# Designing an antibody against an HPr domain

The binder covers a largely helical patch on an HPr domain-containing protein from Planctomycetota, where exposed aliphatic side chains lie among polar and charged ones. The binder is an antibody Fv, numbered sequentially along each chain rather than by an antibody convention.

Target sequence: MVEKTVTIQNAHGLHVRPATKLADLAGKFKSQVTIHKDGQDVAARSIIELLTLAAAQGTQLKIRAEGPDAAEAVDAIEKLVNARFGLD

Starting heavy and light chains: VH: QVQLVQSGAEVKKPGASVKVSCKASGYTFTSYVIHWVRQAPGQGLEWMGWINPKSGGTNFAQIFQGRVTLTRDTSISTAYMDLNRLKSDDTAVYYCARIYFPRGYGRTTDPDVWGAGTTVTVSS VL: DIQMTQSPSSLSASVGDRVTITCQASQDIDNFLNWYQQQPGKAPKLLIYDATNLFTGVPSRFSGSGSGTDFTFTISSLQPEDIGTYYCQQYYAGYTFGGGTKLEIK

Computed backbone of the complex, before any changes:
Amino acid sequence: MVEKTVTIQNAHGLHVRPATKLADLAGKFKSQVTIHKDGQDVAARSIIELLTLAAAQGTQLKIRAEGPDAAEAVDAIEKLVNARFGLD
Amino acid sequence: QVQLVQSGAEVKKPGASVKVSCKASGYTFTSYVIHWVRQAPGQGLEWMGWINPKSGGTNFAQIFQGRVTLTRDTSISTAYMDLNRLKSDDTAVYYCARIYFPRGYGRTTDPDVWGAGTTVTVSS
Amino acid sequence: DIQMTQSPSSLSASVGDRVTITCQASQDIDNFLNWYQQQPGKAPKLLIYDATNLFTGVPSRFSGSGSGTDFTFTISSLQPEDIGTYYCQQYYAGYTFGGGTKLEIK
């Protein structure tokens, strides 16, 4: 299991557009990716589950992956989050 | 087969609290979010919030922040909505719903499932 | 929260008429907009999802168009069973319903 902590940086947080980008990216990997916030674990491939995190700007999330490409998955998702999902 | 069965009507005084239950059957409770929507007499639909039954995660409309609490008990497939500090303009029908989400879980042919509603009357 | 301004608030039309209802979002919501019908005493029913797509089993006289902030719902030829209140609903960030349009048959 590979894990990294990231911080949501875009102004409106993890709404439908960034959640869609995150879910699409997670779906490109064979590893199972979960996002952890405050005792909640959600599937990164599920847009609706990501939305229920209610992750505003400044929220810390843990990206967790398990599988053959887990390190690559976590790195790609960290890069997306740090780039503010390409939104601002 | 898919059903959301809500608790019965409630009459409350201003300042009290109400707890509405919503029991799901006919599907995997933890696989779909539950929305809460209310409708005051003669008024439109007002989204209150949602809960992820798997994780317990919630989100609320801004006007309900601090007054509404959404919970669930996965062992009995039941969601709950608590609204406190009731006012007369909280008089409404309160619905739970499994709302179709075009970009998420479920099939594109899975219709909305709405509870029959719970009437909450707030009067002095 | 995103505000949805729906127009008109009510309208009356004859069977066979073309009916048009509009919604304006307070910000760009892409195509993350649905249209619902609520008949008296019933739960809301999804008609159109993602601005333009007919939900399964919905008659083809119903249609939707628009993206961004301006959206339109159309009934091409009004039928007696189309009476009710119509709502737009965004799901871009949280959920917000428009104020509704009450449709009556002359």

At the outset, the heavy chain covers target I47, I48, L51 and T52, while the light chain meets target H15, V16 and R17. Every structure and outcome here reflects how a predictive model sees the interface, and none comes from an experiment. Each mutant is compared with the parent sequence, the best design up to that point.

1. Light F32, in CDR-L1, rests against target V16. What does F32K do? Computed binding goes down sharply, and the mutant cannot be placed reliably on the target. A charged, flexible lysine is probably a poor replacement for a ring covering a nonpolar valine.

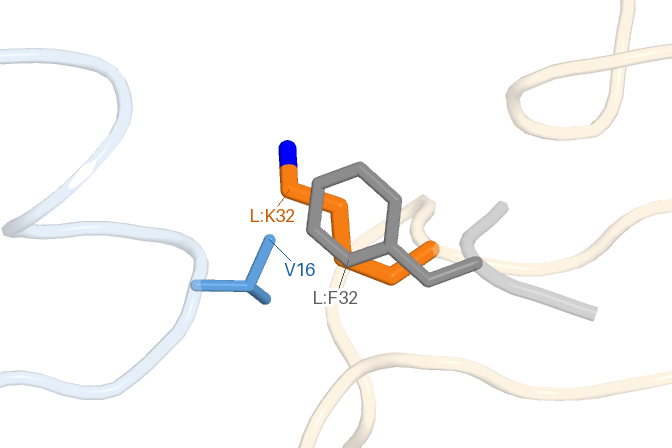
Light F32K beside target V16, with the old side chain gray, the new one orange and target residues blue. The close-ups each come from a single predicted structure, whose polar contacts are dashed; the text follows the consensus of the predictions, so the two can differ.

2. Heavy F101, in CDR-H3, lies against target I47, I48 and L51. How does F101L fare? It is predicted to impair binding, and no dependable complex emerges. Leucine is also hydrophobic, but may lack the breadth to span this cluster.

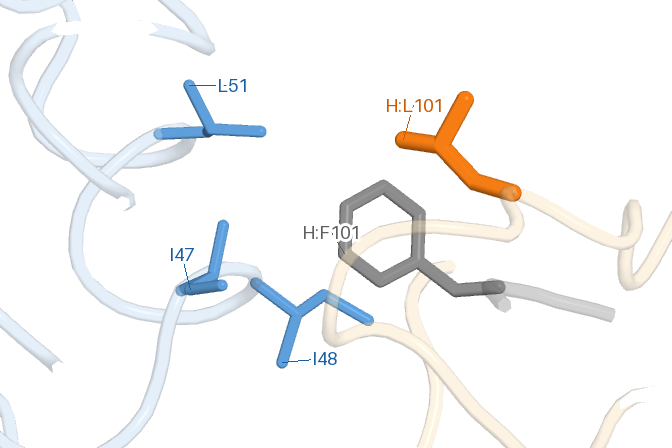
Heavy F101L with target I47, I48 and L51.

3. Heavy R103, in the same loop, only grazes target I47. What follows from R103Y? The substitution is expected to hurt badly. The mutant's placement is uncertain, and the arginine's faint contact does not explain so large an effect.

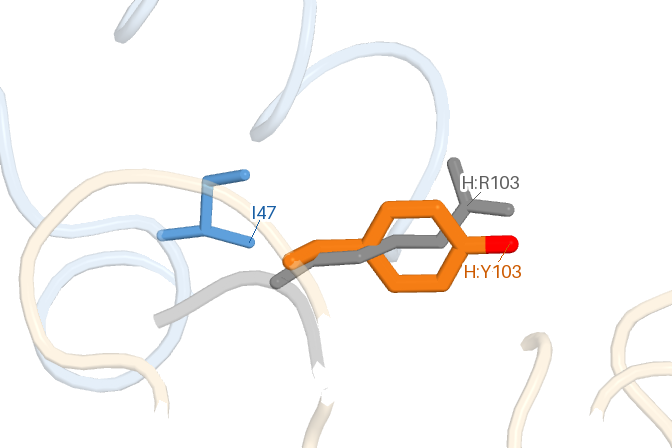
Heavy R103Y with target I47.

4. Light D28, in CDR-L1, just brushes target R17. What if D28E lengthens the acid? The change is predicted to be neutral and is not kept. The glutamate holds no consistent contact, suggesting a peripheral position. A salt bridge appears between heavy K54 and target E49, with no net benefit.

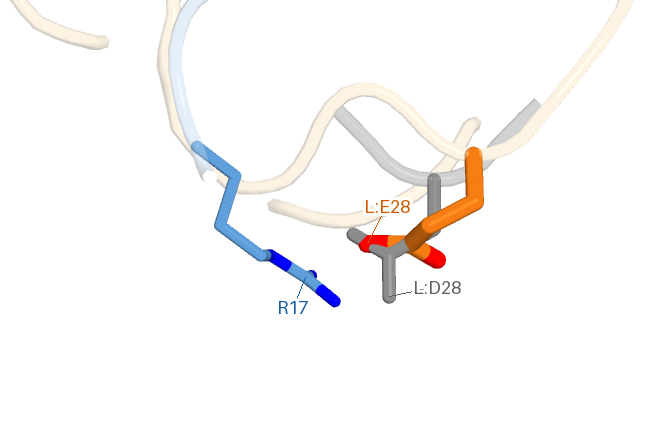
Light D28E with target R17.

5. Heavy N52, in CDR-H2, sits against target T52 and hydrogen-bonds to it. What happens when heavy N52T is paired with light D28I, at the fringe of target R17? Computed binding falls steeply, leaving no trustworthy arrangement. The shorter threonine may miss the hydrogen bond, but the light chain also loses a charge, and the two effects cannot be separated.

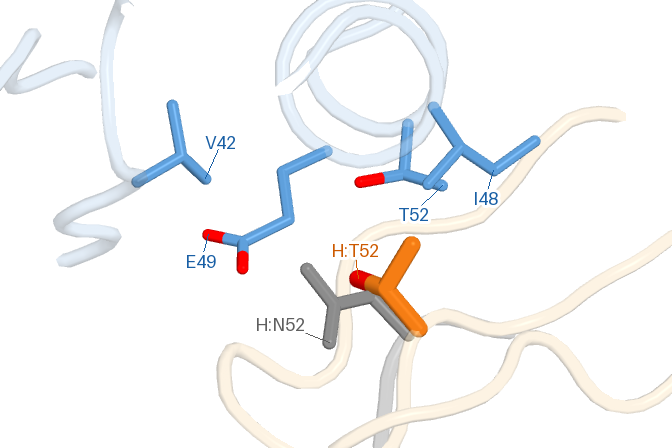
Heavy N52T, overlaid on the parent's pose, with target V42, I48, E49 and T52.

6. Heavy G57, also in CDR-H2, skims target Q40 and T52. What comes of adding a small side chain with G57S? It is predicted to be strongly deleterious, and the binding geometry becomes unclear. The loop may depend on a backbone shape that glycine adopts most easily.

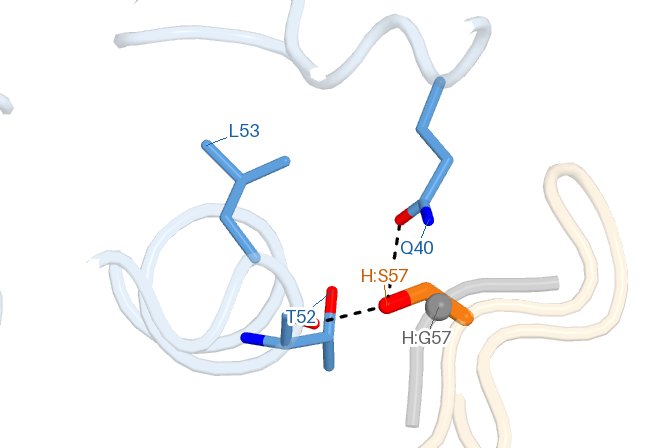
Heavy G57S with target Q40, T52 and L53.

7. Light D30, in CDR-L1, forms a salt bridge with target R17. How does D30I compare? It is predicted to impair binding severely, with no convincing fit to the target. Isoleucine offers the arginine neither a countercharge nor a hydrogen bond, which probably accounts for the loss.

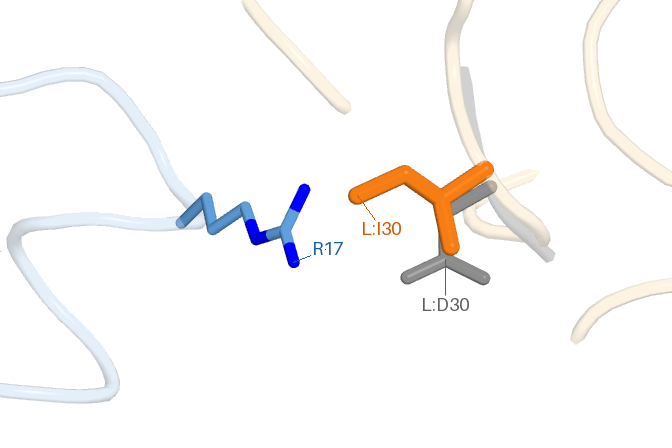
Light D30I with target R17.

8. Heavy Y105, in CDR-H3, leans on target I48. Which way does Y105R move the prediction? Computed binding goes up, and this mutant becomes the parent sequence. Yet the arginine has no persistent partner at this stage, and light Y92 loses its contact with target R17. The contacts do not explain the gain, though longer-range attraction to the target's acidic residues is possible.

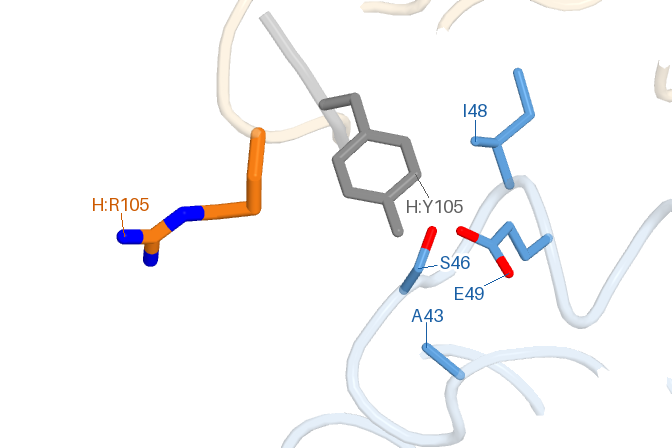
Heavy Y105R with target A43, S46, I48 and E49.

9. Heavy T58, in CDR-H2, makes glancing contact with target T52 and A54. What is the effect of T58N? Computed binding stays about level, so threonine remains. Asparagine makes the same faint contacts, suggesting that neither polar side chain contributes much.

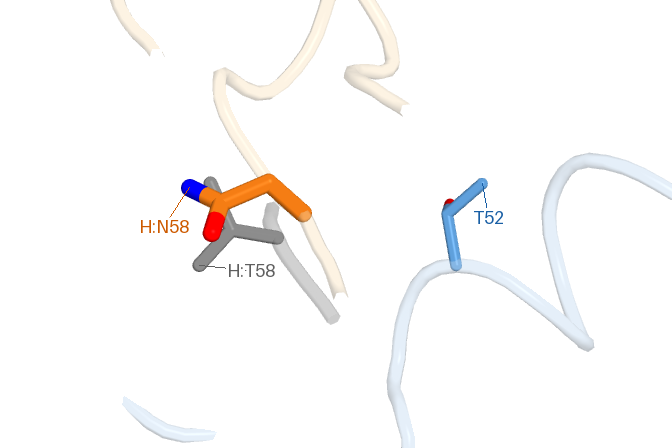
Heavy T58N with target T52.

10. Light Y91, in CDR-L3, presses against target V16. What does the larger ring of Y91W bring? It is expected to hurt greatly, and the complex can no longer be modelled with confidence. Tryptophan may be too bulky for a site where light F32 also meets the valine.

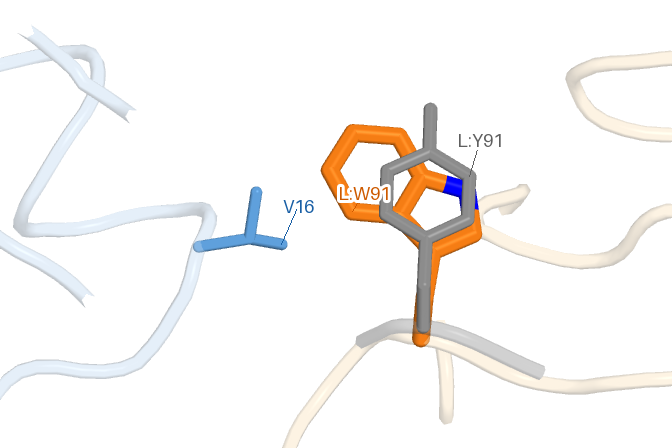
Light Y91W with target V16.

11. Light D30 still pairs with target R17. What if D30N swaps the acid for its amide? Computed binding drops a long way, and no reliable structure results. Asparagine keeps roughly the same size and can still hydrogen-bond, so this result, together with D30I, points to the negative charge as the important feature.

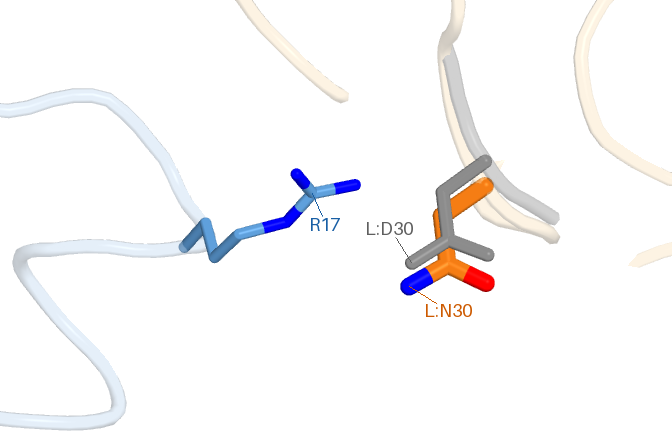
Light D30N, overlaid on the parent's pose, with target R17.

12. Heavy G57 lies at the edge of target Q40 and T52. How does G57L turn out? It is predicted to be deleterious, although the leucine settles against target Q40 and L53. The smaller serine cost more in an earlier parent, so bulk alone is an unlikely cause. Perhaps losing glycine strains the loop and leucine's packing repays part of the cost.

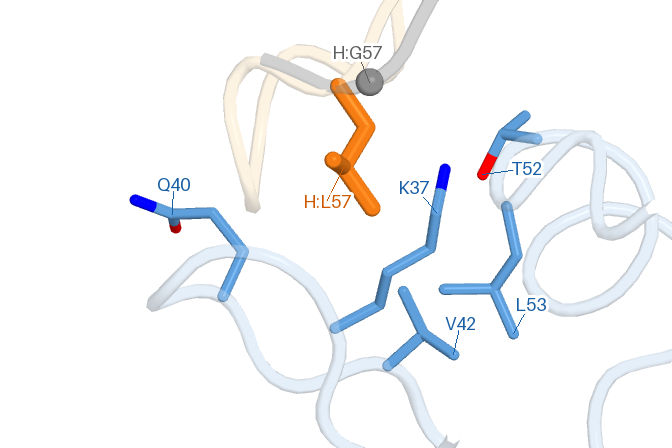
Heavy G57L with target K37, Q40, V42, T52 and L53.

13. Light Y92, in CDR-L3, contacts target H15 and shares a backbone-to-backbone hydrogen bond with target V16. What does Y92M change? It is predicted to improve binding and is carried forward alongside heavy Y105R. Both interactions survive, so the contacts give no clear reason. Flexible methionine may simply fit more comfortably, while the hydrogen bond needs no particular side chain.

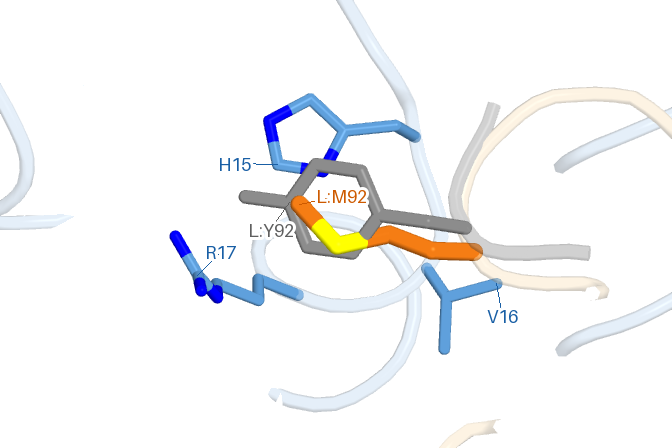
Light Y92M with target H15, V16 and R17.

14. Heavy G104, in CDR-H3, has no lasting contact with the target. What should we expect of G104R? It is predicted to be highly deleterious, leaving the antibody's position in doubt. With no direct contact to lose, the likely cause is a disturbance of the loop that carries heavy F101.

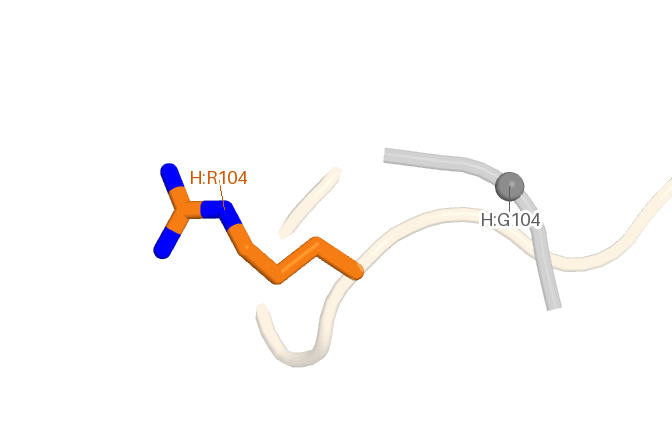
Heavy G104R, overlaid on the parent's pose, with no target residue near enough to draw.

15. Heavy T58 lightly touches target T52 and A54, and light A93, in CDR-L3, scarcely reaches target H15. What do heavy T58I and light A93F do together? The pair is expected to help, and both enter the parent sequence. Heavy I58 remains marginal, whereas light F93 lies against target H12 and H15, and heavy R105 now meets target I47. An aromatic ring against histidines is a plausible source of the gain, but neither substitution is tested alone.

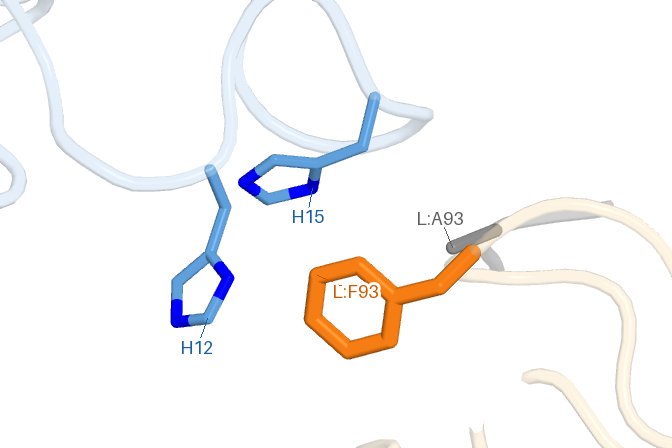
Light A93F with target H12 and H15.

16. Heavy R103 still grazes target I47, and light D30 keeps its salt bridge to target R17. Where does combining heavy R103Y with light D30E lead? Computed binding goes down, and neither is kept. Heavy Y103 packs against target I47 while heavy R105 loses that contact. Light E30 retains the bridge and lies along target R17, and heavy S55 gains a hydrogen bond to target Q40. Heavy R103Y is the natural suspect, given its earlier result alone, but a cost from the longer acid cannot be excluded.

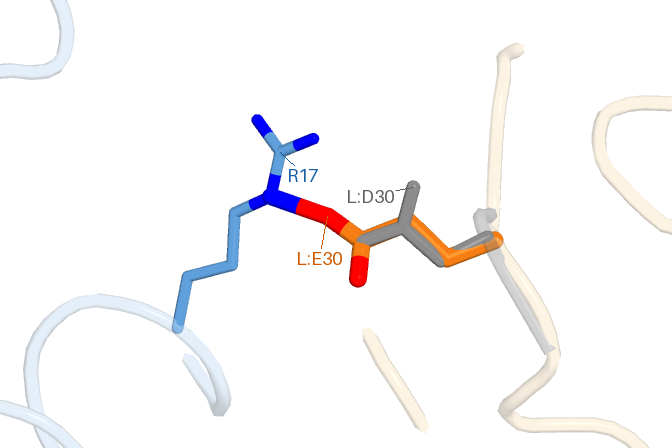
Light D30E with target R17.

The best design is mutant 15, which carries heavy T58I and Y105R with light Y92M and A93F. Its predicted binding is far better than that of the starting design, and its interface is modelled with moderate confidence. In the final model, heavy R105 also forms a salt bridge with target D24, and light M92 rests against target R17 rather than H15.

Final heavy and light chains: VH: QVQLVQSGAEVKKPGASVKVSCKASGYTFTSYVIHWVRQAPGQGLEWMGWINPKSGGINFAQIFQGRVTLTRDTSISTAYMDLNRLKSDDTAVYYCARIYFPRGRGRTTDPDVWGAGTTVTVSS VL: DIQMTQSPSSLSASVGDRVTITCQASQDIDNFLNWYQQQPGKAPKLLIYDATNLFTGVPSRFSGSGSGTDFTFTISSLQPEDIGTYYCQQYMFGYTFGGGTKLEIK

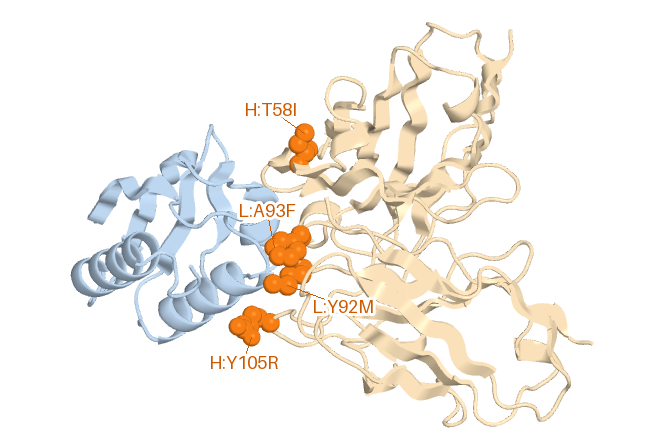
The whole final complex, with the target pale blue, the binder pale orange and side chains that differ from the start as orange spheres.

What, then, does this target want from a binder? The predictions favor broad hydrophobic cover over target I47, I48 and L51, with phenylalanine preferred to leucine at heavy 101. Heavy V33 and W50 share that surface, though neither is varied, and heavy N52 supplies a hydrogen bond to target T52. On the light chain, they favor F32 and Y91 around target V16 and a negative charge at position 30 facing target R17, with aspartate the best-supported choice. They also favor arginine at heavy 105, methionine at light 92 and, as a pair, phenylalanine at light 93 with isoleucine at heavy 58.

The predictions argue against neutralizing light D30, placing lysine or tryptophan at the tested positions beside target V16, and exchanging heavy R103 for tyrosine. They also favor keeping heavy G57 and G104, which touch the target little or not at all but may shape the loops that do.